Biochemist: A tryptophan sits among charged residues on one of this target's helices. The target is a DNA gyrase/topoisomerase IV subunit A-like protein from Nocardioides aurantiacus, possibly a single domain, and the binder is a nanobody, numbered sequentially.

Target: MAMASNDDGEQIWAKQERLTLLDALIAATSRRDEVFAVLSRSEDPERAVSELRQLLSIEEIPARAIVDLQLRRFTSGERQKLADMRAELLSELD

Starting nanobody: EVQLVESGGGVVQPGGSLRLSCVASRIDFRFTSYAWYRQTPGNQRDWLATITASGRTKYADSVKGRFTVSRDNAKNTVYLQMNSLRPEDTALYYCRDYGDKYWGQGTLVTVSS

The predicted pose of the binder on its target:
């Protein structure tokens, strides 16, 4: 099913999946001390992914996205960009 | 700055195959969705395929079974494998980044005998 594009033609199910990823990234950058504690004690990235899934109650793909974040995403401006992207995406799903 | 660079276009005979690539310059865009579109002169861009960060895909009926979209998140690259190409597949092919809503410059595919 192709959506009638009034924003950019992205399908609803793809938007919903992207929303799930955004929520995970926003949670991670909010709970950054807990996330970095996991990273600091993890032997390797695979262990970190596993622990982040439990810490944040998320699935594997969002957890891998968190492990792969550039540190700049934790700055206040970049966190605001994530929040803005989420708000825009929600309005598109409305 | 986000840049999307499509490549892999060219001239091919009907029934042939091509693989297009779309490389995103930013390493942390692996968590966004990408799509392929194509455009012929005087017409709007037609959606062809979408792939999400988790690898879920969907295709337009016109290309289902002939085209396959895939991604390599480690390389920030999205691919479009095009098989059984037809003259009506001749178009400028674009990659779309749904995260920051960028378009690439396009790569030309010409299917002719």
């Amino acid at each position: 099913m192709a959506m009638a594009s009034n924003d950019d033609g992205e399908q609803i199910w793809a938007k919903q999946e992207r929303l799930t990823l955004l929520d995970a990234l926003i949670a991670a950058t909010s709970r950054r001390d807990e996330v970095f504690a996991v990273l600091s004690r993890s032997e390797d990235p695979e262990r970190a992914v596993s622990e982040l899934r439990q810490l944040l109650s998320i699935e594997e793909i969002p957890a891998r996205a968190i492990v792969d974040l550039q540190l700049r995403r934790f700055t206040s401006g970049e966190r605001q960009k994530l929040a803005d992207m989420r708000a825009e995406l929600l309005s598109e799903l409305d | 700055e986000v840049q999307l660079v499509e490549s892999g276009g060219g001239v091919v005979q009907p029934g042939g195959s091509l693989r297009l690539s779309c490389v995103a310059s930013r390493i942390d865009f692996r968590f966004t969705s990408y799509a392929w579109y194509r455009q012929t002169p005087g017409n709007q861009r037609d959606w062809l395929a979408t792939i999400t960060a988790s690898g879920r895909t969907k295709y337009a009926d016109s290309v289902k079974g002939r085209f396959t979209v895939s991604r390599d998140n480690a390389k920030n690259t999205v691919y479009l494998q095009m098989n059984s190409l037809r003259p009506e597949d001749t178009a400028l092919y674009y990659c779309r980044d749904y995260g920051d809503k960028y378009w690439g410059q396009g790569t030309l595919v010409t299917v002719s005998s």

Structural biologist: That is the target's Trp13, which meets the nanobody's CDR2. All structures here are computed, and each outcome reflects how a prediction model rates the interface, with nothing measured.

Biochemist: What do S54L in CDR2 and G99N in CDR3 do?

Structural biologist: They are predicted to boost binding, and both carry forward. Ser54 hydrogen-bonds to the target's Glu17; Leu54 trades that for packing against Glu17, Thr20 and Leu21, keeping Ile61. Asn99 meets the target's Arg18 and the pose shifts, so credit is shared.

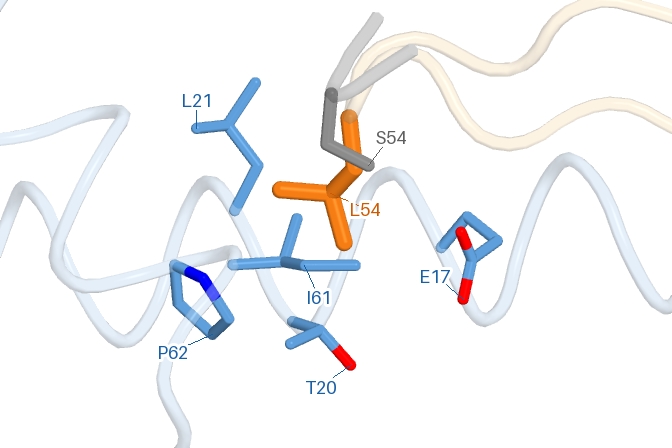
S54L by Glu17, Thr20, Leu21, Ile61 and Pro62, poses overlaid, with the old side chain gray, the new orange and target residues blue. Here and below, any dashes link polar atoms that lie close in one sampled model; the text follows the consensus of the predictions, so the two can differ.

Biochemist: Each trial builds on the best design so far. What about S33E in CDR1 with R56W in CDR2?

Structural biologist: That scores far below it, with no reliable pose. Tryptophan cannot replace Arg56's salt bridge to the target's Glu17, and glutamate may crowd the target's Ala14, where Ser33 fits.

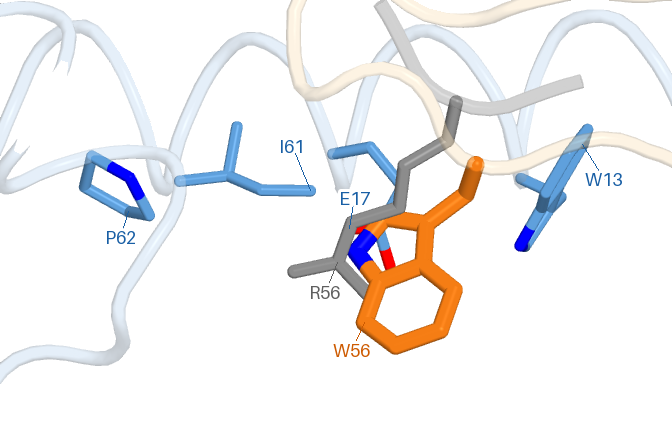
R56W with the target's Trp13, Glu17, Ile61 and Pro62.

Biochemist: And D28Y in CDR1 with T57F in CDR2?

Structural biologist: The modelled interface deteriorates. Tyr28 adds the target's Lys81 to its Met85 contact, while position 57 still only grazes Trp13. Losing a negative charge near basic target residues may matter.

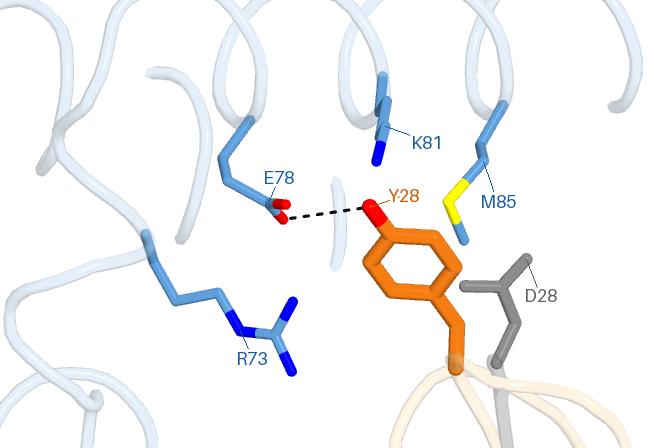
D28Y with the target's Arg73, Glu78, Lys81 and Met85.

Biochemist: How do L54V and Y98I fare?

Structural biologist: They come out far behind, without a trustworthy pose. Valine may be too short for Leu54's patch, and isoleucine replaces the CDR3 ring lying against the target's Glu10, Gln11 and Ala14.

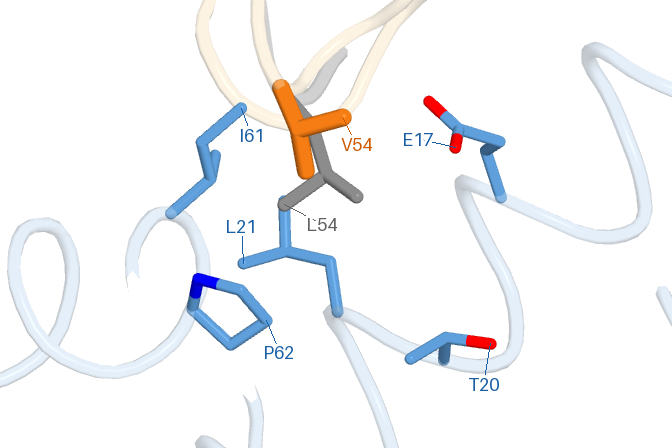
L54V with the target's Glu17, Thr20, Leu21, Ile61 and Pro62.

Biochemist: What about I27M in CDR1 with R56K?

Structural biologist: They are predicted to diminish binding sharply. Neither residue at 27 holds a steady contact. Lys56 keeps the Glu17 salt bridge but loses the target's Ile61, and the binder's Thr52 loses its Glu17 hydrogen bond. Charge alone seems insufficient.

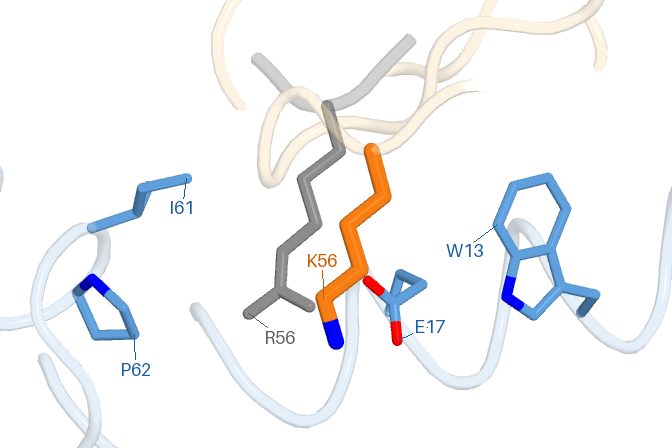
R56K with the target's Trp13, Glu17, Ile61 and Pro62.

Biochemist: And D28G with L54A?

Structural biologist: The modelled interface deteriorates badly. Gly28 leaves the target's Met85, and Ala54 replaces leucine's packing with a backbone hydrogen bond to Glu17. The pose shifts, pulling the binder's Phe31 off Arg18, Leu22 and Leu82.

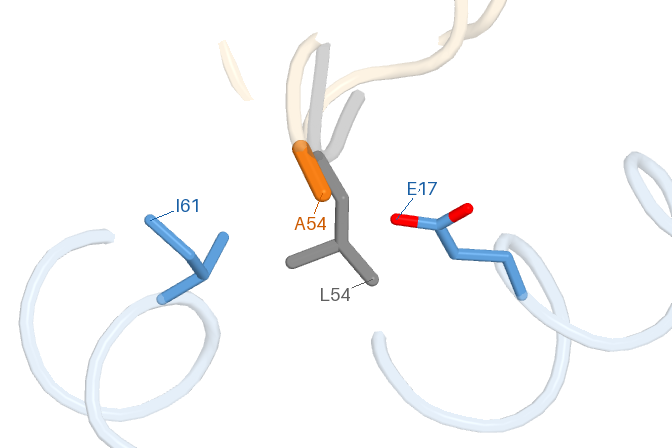
L54A with the target's Glu17 and Ile61, poses overlaid.

Biochemist: What happens with A53F in CDR2 and N99D?

Structural biologist: The pair scores below the best design so far. Phe53 reaches the target's Leu21, Ile61 and Ala65, and Asp99 salt-bridges to Arg18. But the pose moves and Phe31 loses those same contacts, perhaps outweighing the gains.

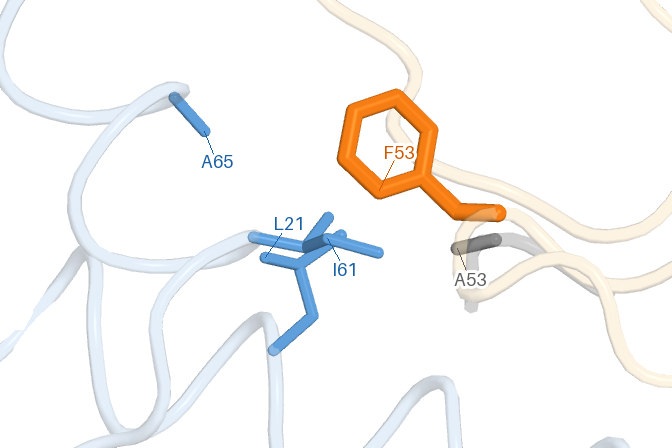
A53F with the target's Leu21, Ile61 and Ala65, poses overlaid.

Biochemist: And I27E with D28N?

Structural biologist: They come out behind in the prediction. Glu27 only brushes the target's Arg73 and Lys81, while Asn28 keeps Met85. The contacts explain little, though the charge may be better placed at 28.

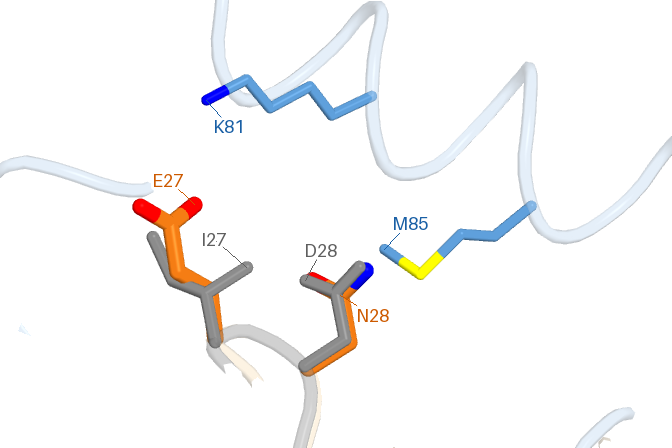
D28N and I27E with the target's Lys81 and Met85.

Biochemist: How about T50M and R56M, both in CDR2?

Structural biologist: These score far lower, and no dependable pose emerges. Methionines cannot reproduce Thr50's hydrogen bond to the target's Glu10 or Arg56's salt bridge to Glu17.

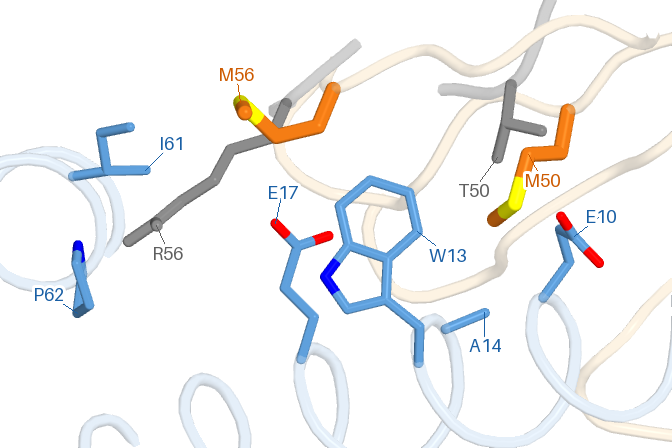
R56M and T50M with the target's Glu10, Trp13, Ala14, Glu17, Ile61 and Pro62.

Biochemist: What do R30Q, F31W, L54A and R56T do together?

Structural biologist: They are predicted to diminish binding. In a shifted pose, Trp31 loses the target's Arg18, Leu22, Leu82 and Met85, Ala54 keeps only Ile61, and Thr56 reduces the Glu17 salt bridge to a hydrogen bond. Gln30 makes little contact.

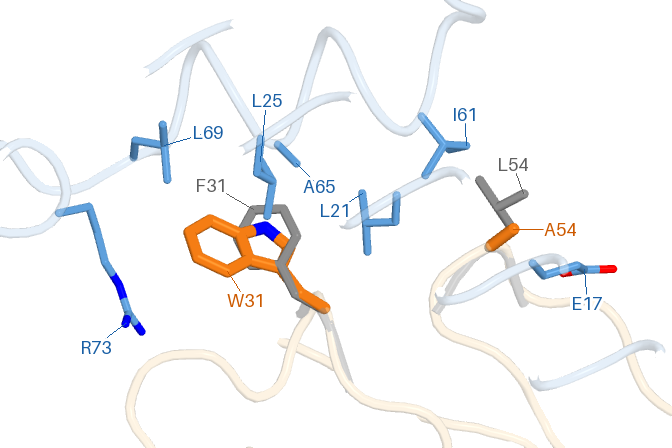
F31W and L54A with the target's Glu17, Leu21, Leu25, Ile61, Ala65, Leu69 and Arg73, poses overlaid.

Biochemist: And T52S alone, in CDR2?

Structural biologist: The modelled interface improves, so Ser52 stays. Like threonine, it touches the target's Trp13 and hydrogen-bonds to Glu17, while the binder's Lys58 gains a salt bridge to Glu10. Dropping a methyl may let the loop settle.

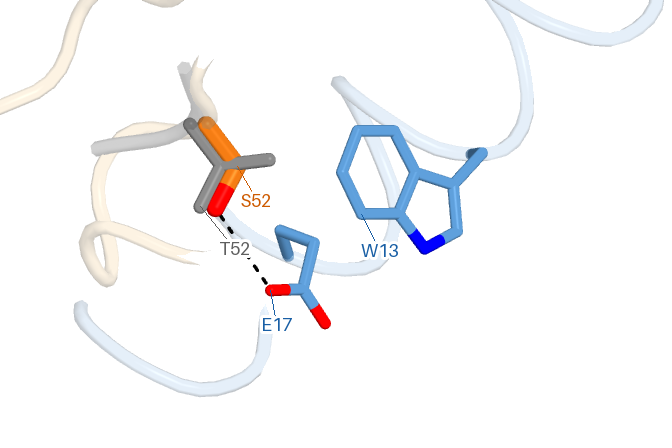
T52S with the target's Trp13 and Glu17.

Biochemist: What about R30S, F31L, K58R and Y98D?

Structural biologist: The set comes out ahead and carries forward. Asp98 swaps tyrosine's packing for a salt bridge to the target's Arg18 and a backbone hydrogen bond to Lys15. Arg58 keeps the Glu10 salt bridge and adds packing there. Ser30 and Leu31 touch less than their predecessors, so the charged pair may be responsible, though neither is isolated.

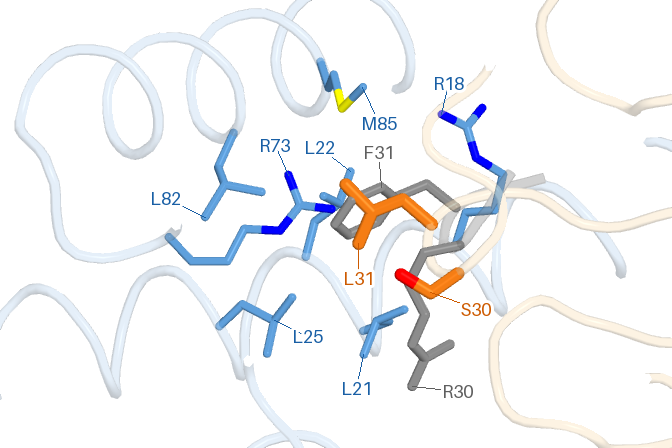
F31L and R30S with the target's Arg18, Leu21, Leu22, Leu25, Arg73, Leu82 and Met85.

Biochemist: And D100S in CDR3?

Structural biologist: It scores about level and is not kept. Neither side chain steadily touches the target here.

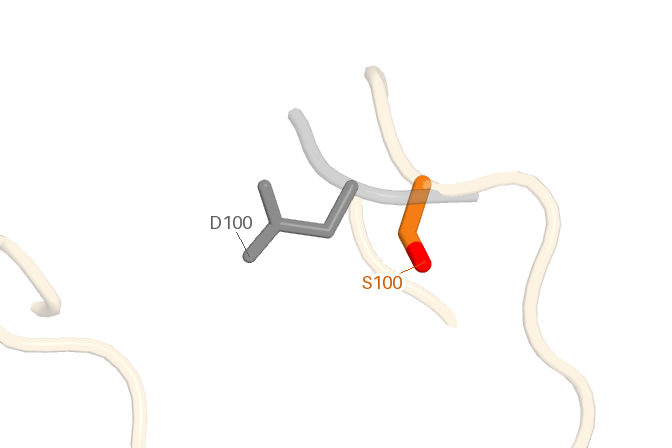
D100S, with no target residue close enough to draw.

Biochemist: How do A53V, L54S, D98Y and N99D fare?

Structural biologist: They fall behind in the prediction. Val53 gains packing, but Ser54 loses the target's Thr20, Leu21 and Pro62. Tyr98 gives up the Arg18 salt bridge, and Asp99 taking it over apparently does not offset the losses.

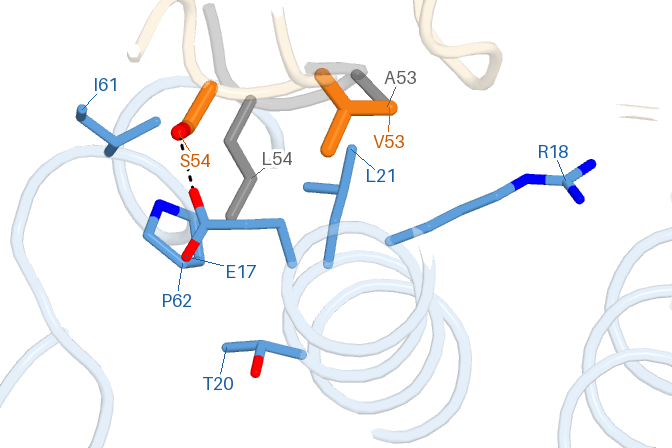
L54S and A53V with the target's Glu17, Arg18, Thr20, Leu21, Ile61 and Pro62.

Biochemist: And L31N with T57D?

Structural biologist: The modelled interface deteriorates steeply. Asn31 keeps the backbone hydrogen bond to the target's Arg18 but loses Leu21 and Arg73, and the binder's Asp28 loses a salt bridge to Arg73. Asp57 has no steady contact. A polar amide probably suits 31's greasy surroundings poorly.

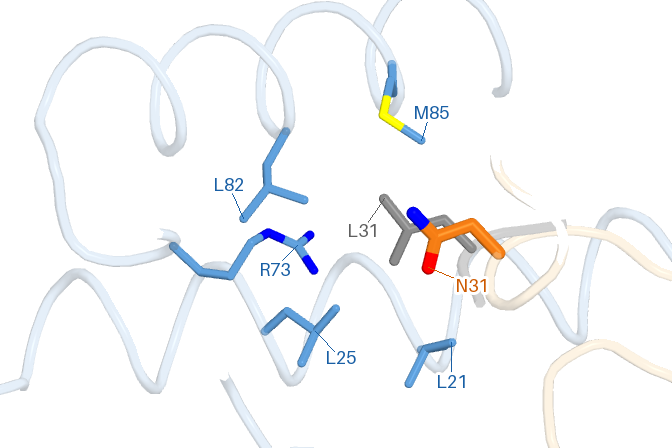
L31N with the target's Leu21, Leu25, Arg73, Leu82 and Met85.

Biochemist: What about T32H in CDR1 with T57A?

Structural biologist: They score above the best design so far, and both stay. His32 skims the target's Met85 as well as Arg18, and Ala57 still just brushes Trp13. Such light contacts do not explain the gain.

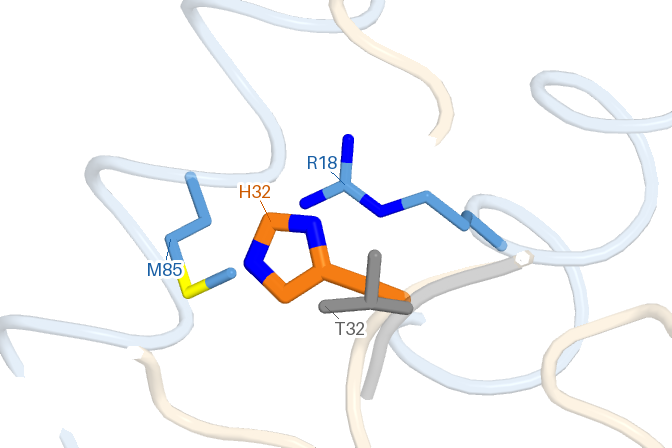
T32H with the target's Arg18 and Met85.

Biochemist: Which design is best overall?

Structural biologist: That one, with a confident predicted interface scoring far above the start. It carries R30S, F31L, T32H, T52S, S54L, T57A, K58R, Y98D and G99N.

Its sequence: EVQLVESGGGVVQPGGSLRLSCVASRIDFSLHSYAWYRQTPGNQRDWLATISALGRARYADSVKGRFTVSRDNAKNTVYLQMNSLRPEDTALYYCRDDNDKYWGQGTLVTVSS

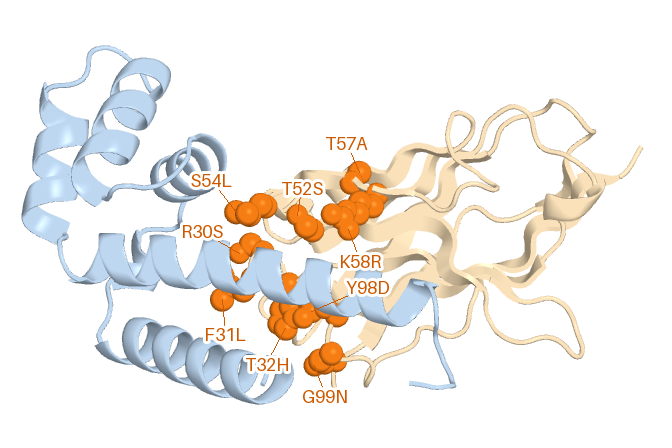
The final complex, target pale blue and binder pale orange, with side chains changed from the start as orange spheres.

Biochemist: So what does this target want?

Structural biologist: The predictions favor a CDR2 gathered around the target's Trp13: serine at 52 and arginine at 56 engaging Glu17, and a basic residue at 58 pairing with Glu10. They favor leucine at 54 against Thr20, Leu21, Ile61 and Pro62, and leucine or phenylalanine at 31 near Leu82 and Met85. Aspartates suit 98, facing Arg18, and 28, facing Arg72, Arg73 and Lys81.

They disfavor shortening Leu54, replacing Arg56 or Asp28, enlarging Ala53, and putting asparagine or tryptophan at 31. Each of those mutations comes paired with others, so the warnings remain inferences.